Side-chain replacements in a nanobody designed against orotidine 5'-phosphate decarboxylase

The target is an orotidine 5'-phosphate decarboxylase (HUMPS family protein) from Gammaproteobacteria.

Target sequence: MSRPLLQLALDHSSLEAAQRDVTQLKDSVDIVEAGTILCLNEGLGAVKALREQCPDKIIVADWKVADAGETLAQQAFGAGANWMTIICAAPLATVEKGRAMAQRCGGEIRIELFG

Starting nanobody, numbered sequentially along the chain: QVQLVESGGGLVQPGGSLRLSCAASGFTFYTLSSYNWGWFRQAPGQGLEAVAAVTYDGSRTYYADSVKGRFTISRDNSKNTLYLQMNSLRAEDTAVYYCAAELHPRFSVSNGVEYWGQGTLVTVSS

This is the structural model for those sequences.
């Protein structure tokens, strides 16, 4: 039987604090999530830094996208994310274009039912 | 492993009704009541649209504007089944409908829908 994947969610206000936790915990988890708070404070560079620190982990850009799905997906996957989150209430075009970009980049859109 | 199986699709005339069912099985680490549930649809040539969703405890629901007042999401934990009651059906409701499960963050960290069904076709046509 498969087990649930374990995730380290990084909702720190600074990349330095987040990376300190990653150093201690990355070998114990399957997924590293660049949380919404972290990314609002540190921008795209948080995703890039976490990919560099964790070359073999699943990286999530927890951006809760509601608009500009193509552009934001391109940026998230280009920075090294495997997954980017879109809220289920986003306009159809946002989700569709985000999923199309994910397909081109080899990434995945994760749809959140309740943000 | 978790499996979601939809049923109840078919051909219906405009103004008609259908009830979709989604049978869930294979839970090993969490129970059915640990998940938020949703229905999505994909019309021919269109993207995936969220139709309705309900939280793990039933306290909150979401409906797309296009279906409000016509569709009702519900679930029966004793039967491990999610439902979508679809009334006053229109041609634009024609789509493949999918049920979806998202582990609620209170039970573990979650990144959205983890499990998808295979879909059931609804055709609304004269």
């Amino acid at each position: 039987m498969s087990r649930p994947l374990l995730q380290l969610a990084l909702d720190h206000s600074s990349l330095e604090a987040a990376q300190r936790d990653v150093t201690q915990l990355k070998d114990s988890v399957d997924i590293v999530e660049a949380g919404t708070i972290l990314c609002l404070n540190e921008g795209l560079g948080a995703v890039k830094a976490l990919r560099e620190q964790c070359p073999d982990k699943i990286i999530v850009a927890d951006w809760k996208v509601a608009d500009a799905g193509e552009t934001l997906a391109q940026q998230a996957f280009g920075a090294g994310a495997n997954w980017m989150t879109i809220i289920c209430a986003a306009p159809l075009a946002t989700v569709e274009k985000g999923r199309a970009m994910a397909q081109r980049c080899g990434g995945e859109i994760r749809i959140e039912l309740f943000g | 492993q978790v499996q979601l199986v939809e049923s109840g699709g078919g051909l219906v005339q405009p103004g008609g009704s259908l009830r979709l069912s989604c049978a869930a099985s294979g839970f090993t680490f969490y129970t059915l009541s640990s998940y938020n549930w949703g229905w999505f649809r994909q019309a021919p040539g269109q993207g995936l649209e969220a139709v309705a969703a309900v939280t793990y405890d039933g306290s909150r629901t979401y409906y797309a504007d296009s279906v409000k007042g016509r569709f009702t999401i519900s679930r029966d934990n004793s039967k491990n089944t999610l439902y979508l009651q679809m009334n006053s059906l229109r041609a634009e409701d024609t789509a493949v409908y999918y049920c979806a499960a998202e582990l609620h963050p209170r039970f573990s960290v979650s990144n959205g829908v983890e499990y998808w069904g295979q879909g059931t076709l609804v055709t609304v046509s004269s």

All structures and binding effects described here are computed, not measured.

Carrying p.Glu102Arg + p.Asn111Gln, the modelled complex appears far less stable than that of the starting design. In the binder's CDR3, Glu102 originally hydrogen-bonds to the backbone of target Leu113, while Asn111 bonds to target Gln7 and rests against Val60 and Trp83. The variant has no reliable pose, and either the charge reversal or the longer amide could be responsible.

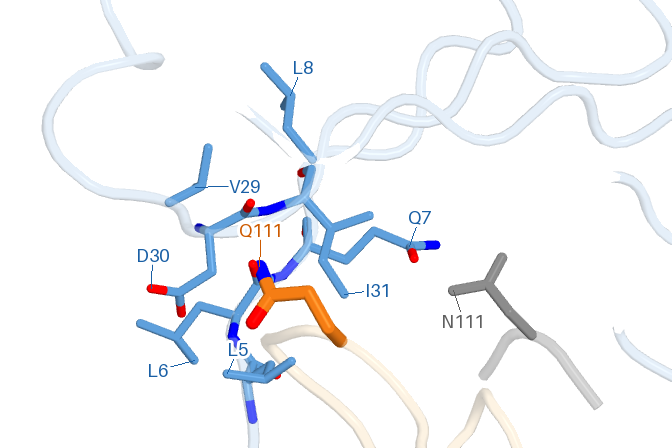
Binder p.Asn111Gln overlaid on the earlier pose, with the old side chain gray, the new one orange and target residues, including Gln7 and Ile31, blue. The close-ups each come from a single predicted structure, whose polar contacts are dashed; a bond that most other predictions lack is treated as absent in the text.

If the binder takes on p.Thr28Asn + p.Val113Tyr, its engagement with the target is expected to be severely impaired. Binder Thr28 in CDR1 has no steady contact, whereas Val113 in CDR3 pairs its backbone with target Ile111 and lies against Leu113. The variant cannot be placed with confidence, perhaps because the bulky ring disturbs this pairing.

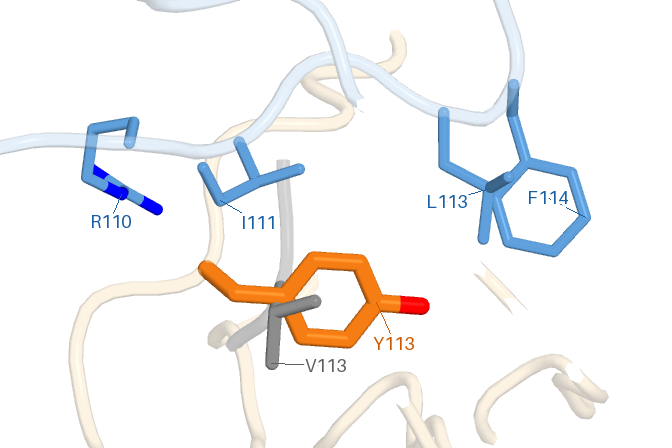
Binder p.Val113Tyr with target Arg110, Ile111, Leu113 and Phe114.

With p.Tyr30Leu + p.Glu102His on the binder, predicted binding is sharply down from the starting design. Binder Tyr30 in CDR1 makes no persistent contact at this stage, so suspicion falls on losing the Glu102 hydrogen bond, although no dependable pose confirms this.

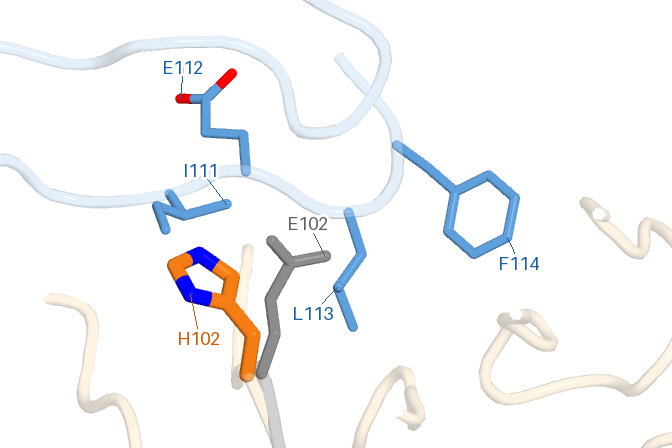
Binder p.Glu102His overlaid on the earlier pose, beside target Ile111 to Phe114.

Engineered into the starting design, p.Asn36Tyr + p.Glu102Ile greatly loosens predicted binding. Binder Asn36 in CDR1 originally sits against target Phe114. Tyrosine may crowd that ring, and an isoleucine side chain cannot hydrogen-bond as glutamate does, but the new contacts are unresolved.

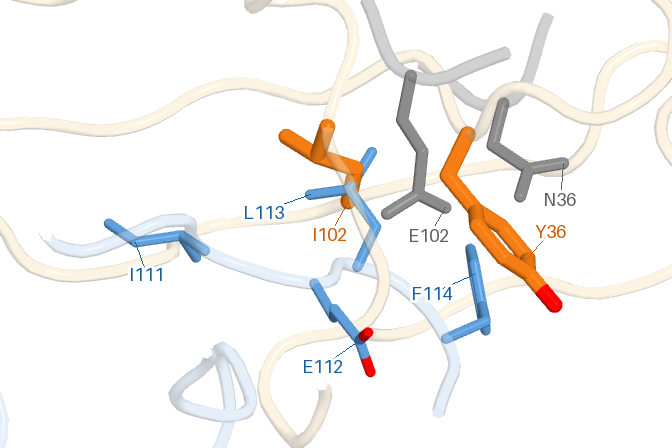
Binder p.Asn36Tyr + p.Glu102Ile overlaid on the earlier pose, beside target Ile111 to Phe114.

The variant p.Arg60Leu + p.Glu102Val is a large predicted regression from the starting design. It replaces a CDR2 arginine that leans on target Phe114 and again removes the binder carboxylate facing the Leu113 backbone. No trustworthy pose emerges, and the two effects cannot be separated.

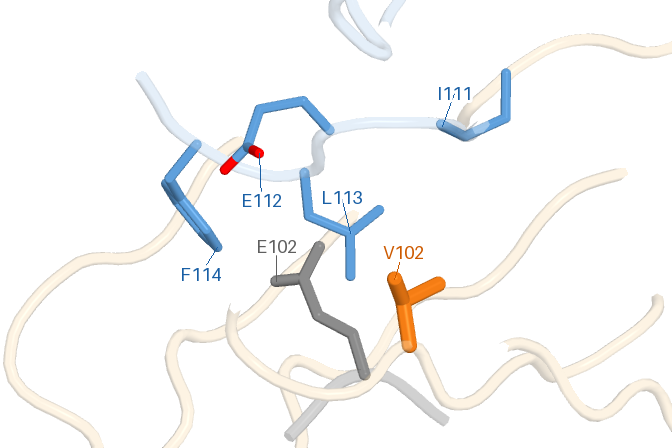
Binder p.Glu102Val with target Ile111 to Phe114.

Carrying p.Ser110Val, the modelled complex appears less stable than that of the starting design. The CDR3 serine has no steady partner, while valine reaches target Trp83. Neighbouring binder Asn111 exchanges target Val60 and Trp83 for Thr85 and Glu112, and binder Val109 gains target Leu5. The added hydrophobic contact apparently does not repay this rearrangement.

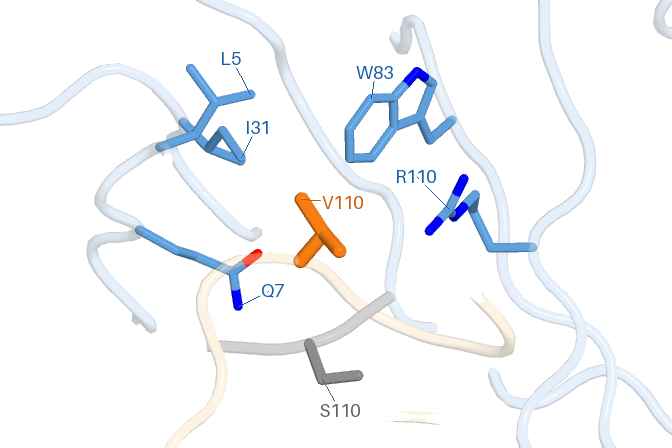
Binder p.Ser110Val in the variant's pose, near target Gln7, Trp83 and Arg110.

If the binder takes on p.Phe29Gln + p.Ala53Leu, its engagement is predicted to be impaired. Binder Phe29 in CDR1 covers target Pro4, and Ala53 in CDR2 meets target Phe114. The variant's pose is uncertain; losing the ring against proline and overfilling the alanine's space are both plausible causes.

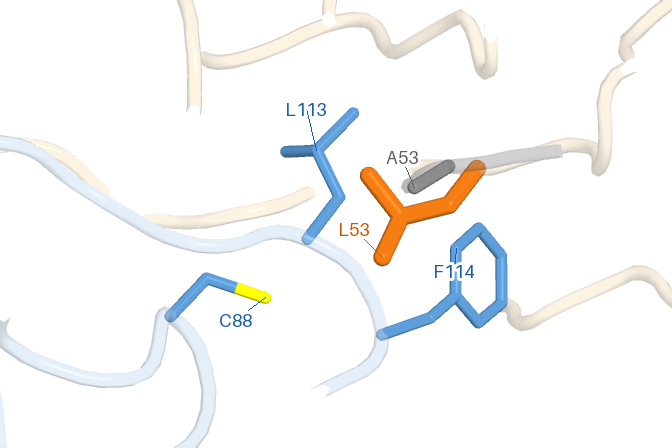
Binder p.Ala53Leu with target Cys88, Leu113 and Phe114.

With p.Asn111Lys + p.Glu114Arg on the binder, computed binding falls far below the starting design. Binder Asn111 gives up the amide that bonds to target Gln7, and Glu114, which only grazes target Arg110, takes on that residue's positive charge. Repulsion may contribute, but no settled pose shows it.

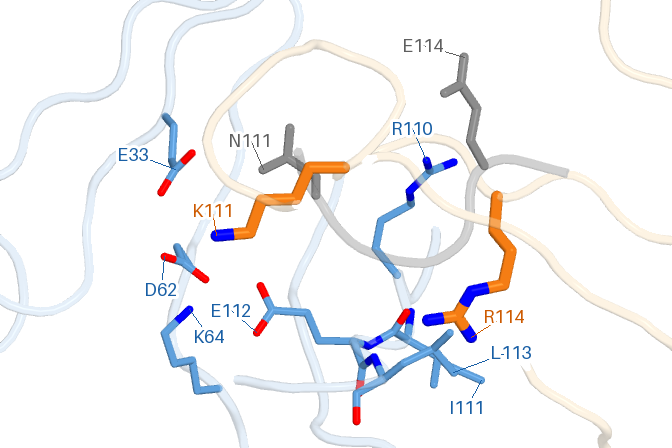
Binder p.Asn111Lys + p.Glu114Arg overlaid on the earlier pose, near target Glu33, Asp62, Lys64 and Arg110.

Introduced alone into the starting design, p.Val113Met greatly loosens predicted binding. As with tyrosine, the binder can no longer be placed reliably. Compact, β-branched valine favors an extended backbone, which probably suits the pairing with target Ile111.

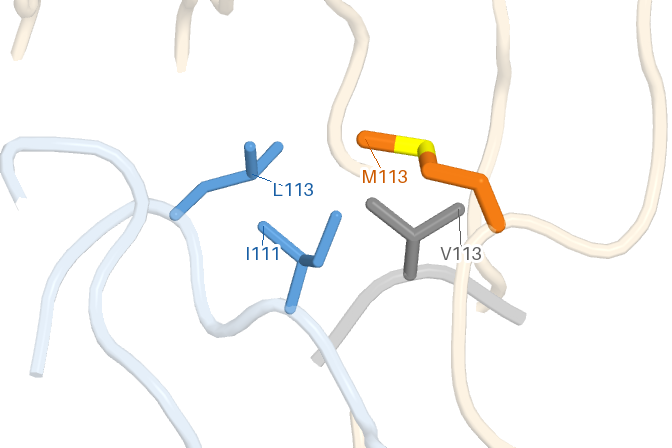
Binder p.Val113Met with target Ile111 and Leu113.

The variant p.Arg60Glu + p.Pro105Arg is a predicted improvement on the starting design. In CDR3, Pro105 has no lasting contact, whereas arginine forms salt bridges with target Glu33, Asp62 and Glu112, despite the nearby positive Lys64. Binder Glu60 retains only a glancing contact with target Phe114. The salt bridges are the likelier source of the gain, though neither replacement is tested alone. Both are carried forward.

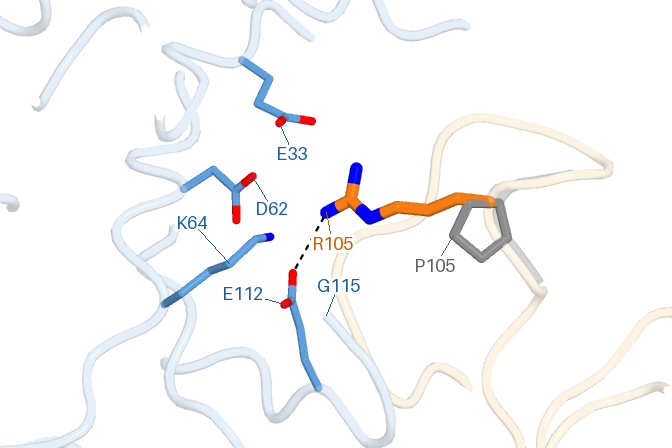
Binder p.Pro105Arg with target Glu33, Asp62, Lys64 and Glu112.

Carrying p.Glu60Tyr + p.Gly112Ile, the modelled complex appears far less stable than that of the best design so far. Binder Glu60 brushes target Phe114, and Gly112 in CDR3 skims target Arg110 to Glu112. There may be no room for isoleucine so close to that strand, but the pose is unresolved and the tyrosine may also contribute.

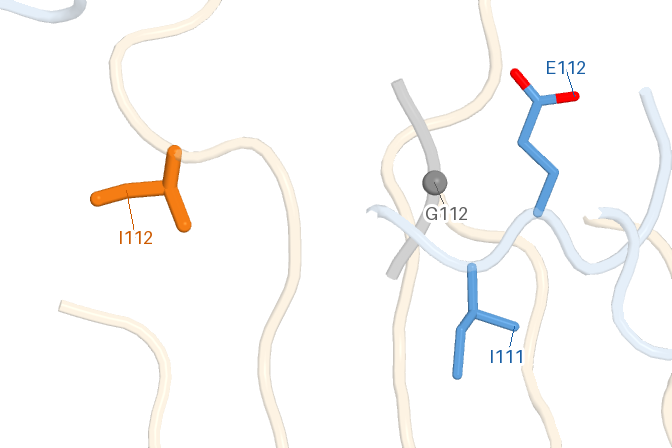
Binder p.Gly112Ile overlaid on the earlier pose, beside target Ile111 and Glu112.

If the binder takes on p.Trp37Met + p.Val109Gly, its engagement is expected to be enhanced. Binder position 37 in CDR1 makes only marginal contact with target Leu113 either way, and Gly109 surrenders the valine's packing against target Gln7 and Ala9. Elsewhere, binder Thr28 reaches target Met1, and the backbone of binder Gly47 bonds to target Glu96. The contacts at the replaced positions do not explain the gain. Both replacements are kept.

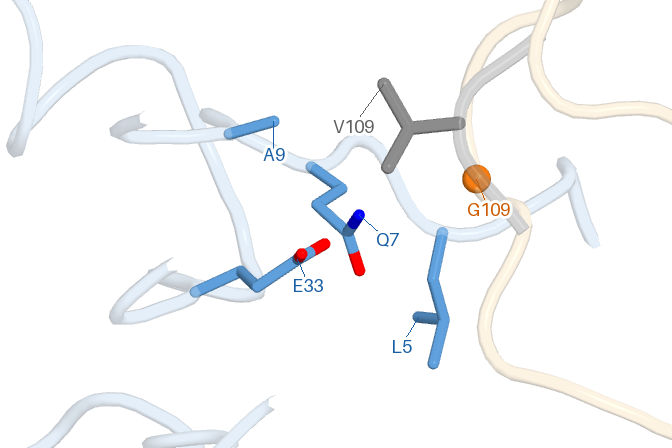
Binder p.Val109Gly with target Leu5, Gln7, Ala9 and Glu33.

With p.Glu102Tyr on the binder, predicted binding is steeply down from the best design so far. The glutamate lies against target Glu112 and Leu113 and bonds to the latter's backbone, while tyrosine yields no credible pose. This single replacement supports the inference that losing Glu102 also harms the earlier paired variants.

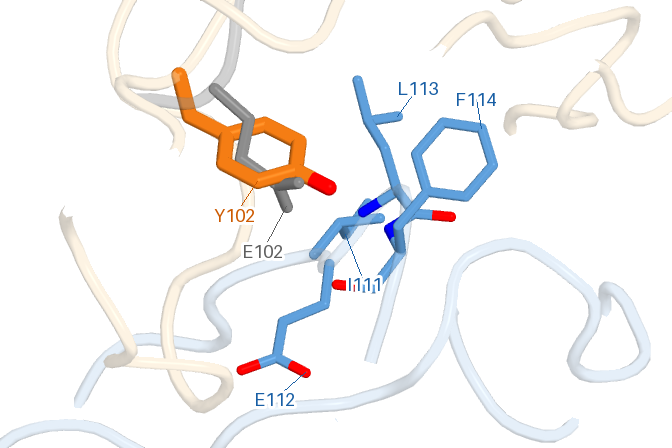
Binder p.Glu102Tyr overlaid on the earlier pose, beside target Ile111 to Phe114.

Engineered into the best design so far, p.Asn111Pro tightens predicted binding and is kept. Proline preserves the backbone bond to target Arg110 but trades Gln7 and Trp83 for packing against Glu33, Asp62, Thr85 and Glu112. Binder Ser110 now bonds to target Gln7, and binder Gly112 adds a backbone bond to target Arg110. Binder Arg105 loses its bridge to target Asp62 but also escapes Lys64. The rigid ring may hold CDR3 in a better-fitting shape.

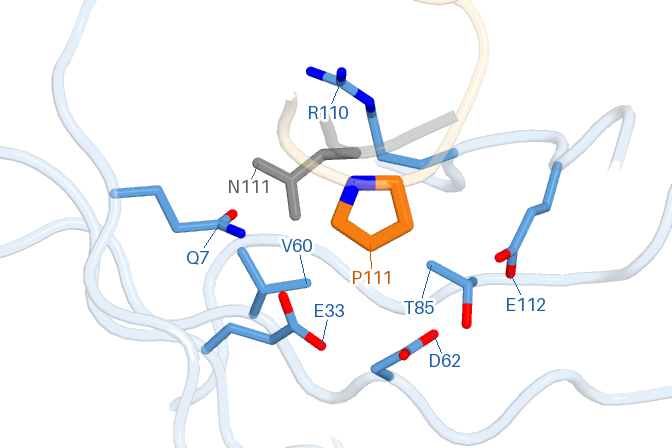
Binder p.Asn111Pro with target Gln7, Glu33, Asp62, Thr85, Arg110 and Glu112.

The variant p.Phe29Gln + p.Gly109Thr is a large predicted regression from the best design so far. Binder Phe29 lies against target Arg3 and Pro4, whereas glutamine scarcely reaches Pro4; Thr109, like glycine, hardly engages the target. Binder Tyr30, Glu49 and Ser110 lose target Pro4, Leu92 and Gln7, respectively. Binder Arg105 regains bridges to target Asp62 and Glu112 but again approaches Lys64. Both variants containing Gln29 fare worse, which suggests, without isolating it, a role for the aromatic ring.

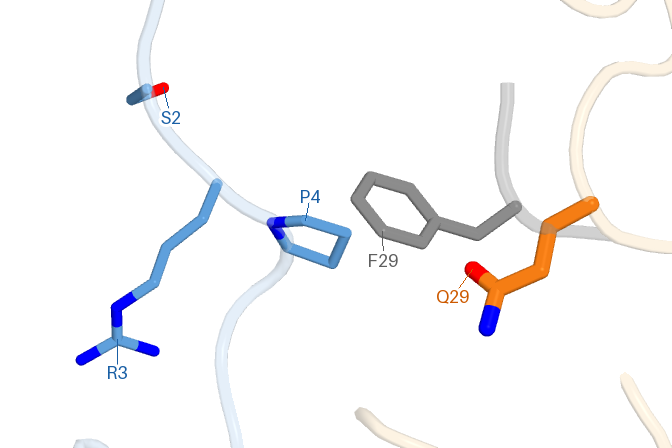
Binder p.Phe29Gln with target Ser2, Arg3 and Pro4.

The best design overall carries p.Trp37Met + p.Arg60Glu + p.Pro105Arg + p.Val109Gly + p.Asn111Pro. Its interface is confidently modelled, and it is predicted to bind far better than the starting design.

Final sequence: QVQLVESGGGLVQPGGSLRLSCAASGFTFYTLSSYNMGWFRQAPGQGLEAVAAVTYDGSETYYADSVKGRFTISRDNSKNTLYLQMNSLRAEDTAVYYCAAELHRRFSGSPGVEYWGQGTLVTVSS

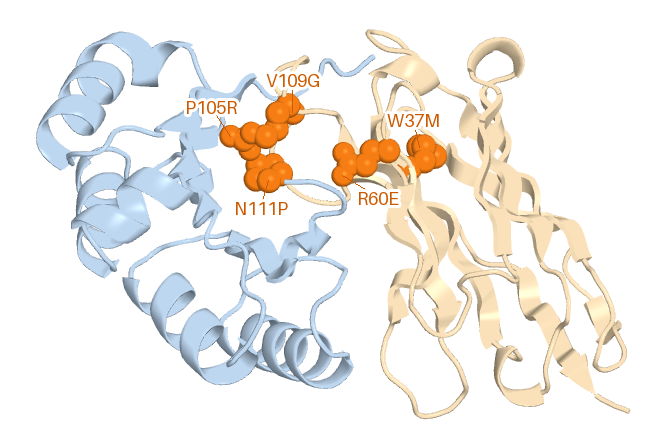
The final complex, with the target pale blue, the binder pale orange and side chains that differ from the start as orange spheres.

The predictions favor a binder whose CDR3 follows the target strand at Arg110 to Glu112 through backbone hydrogen bonds, using rigid Pro111, small Gly112 and compact Val113. They also favor Glu102 facing the backbone of target Leu113 and Phe114, polar Ser110 beside target Gln7 and, probably, positive Arg105 at the acidic patch around target Asp11 and Glu33. Binder Phe29 covers target Pro4, while the untested aromatics Phe40, Tyr62 and Trp116 cover the hydrophobic surface of target Cys88, Ile111, Leu113 and Phe114. On the binder, the predictions argue against replacing Glu102, enlarging Val113 or placing valine at 110. Less certainly, because these changes come only in pairs, they disfavor bulk at 36, 53 or 112 and a polar side chain at 29.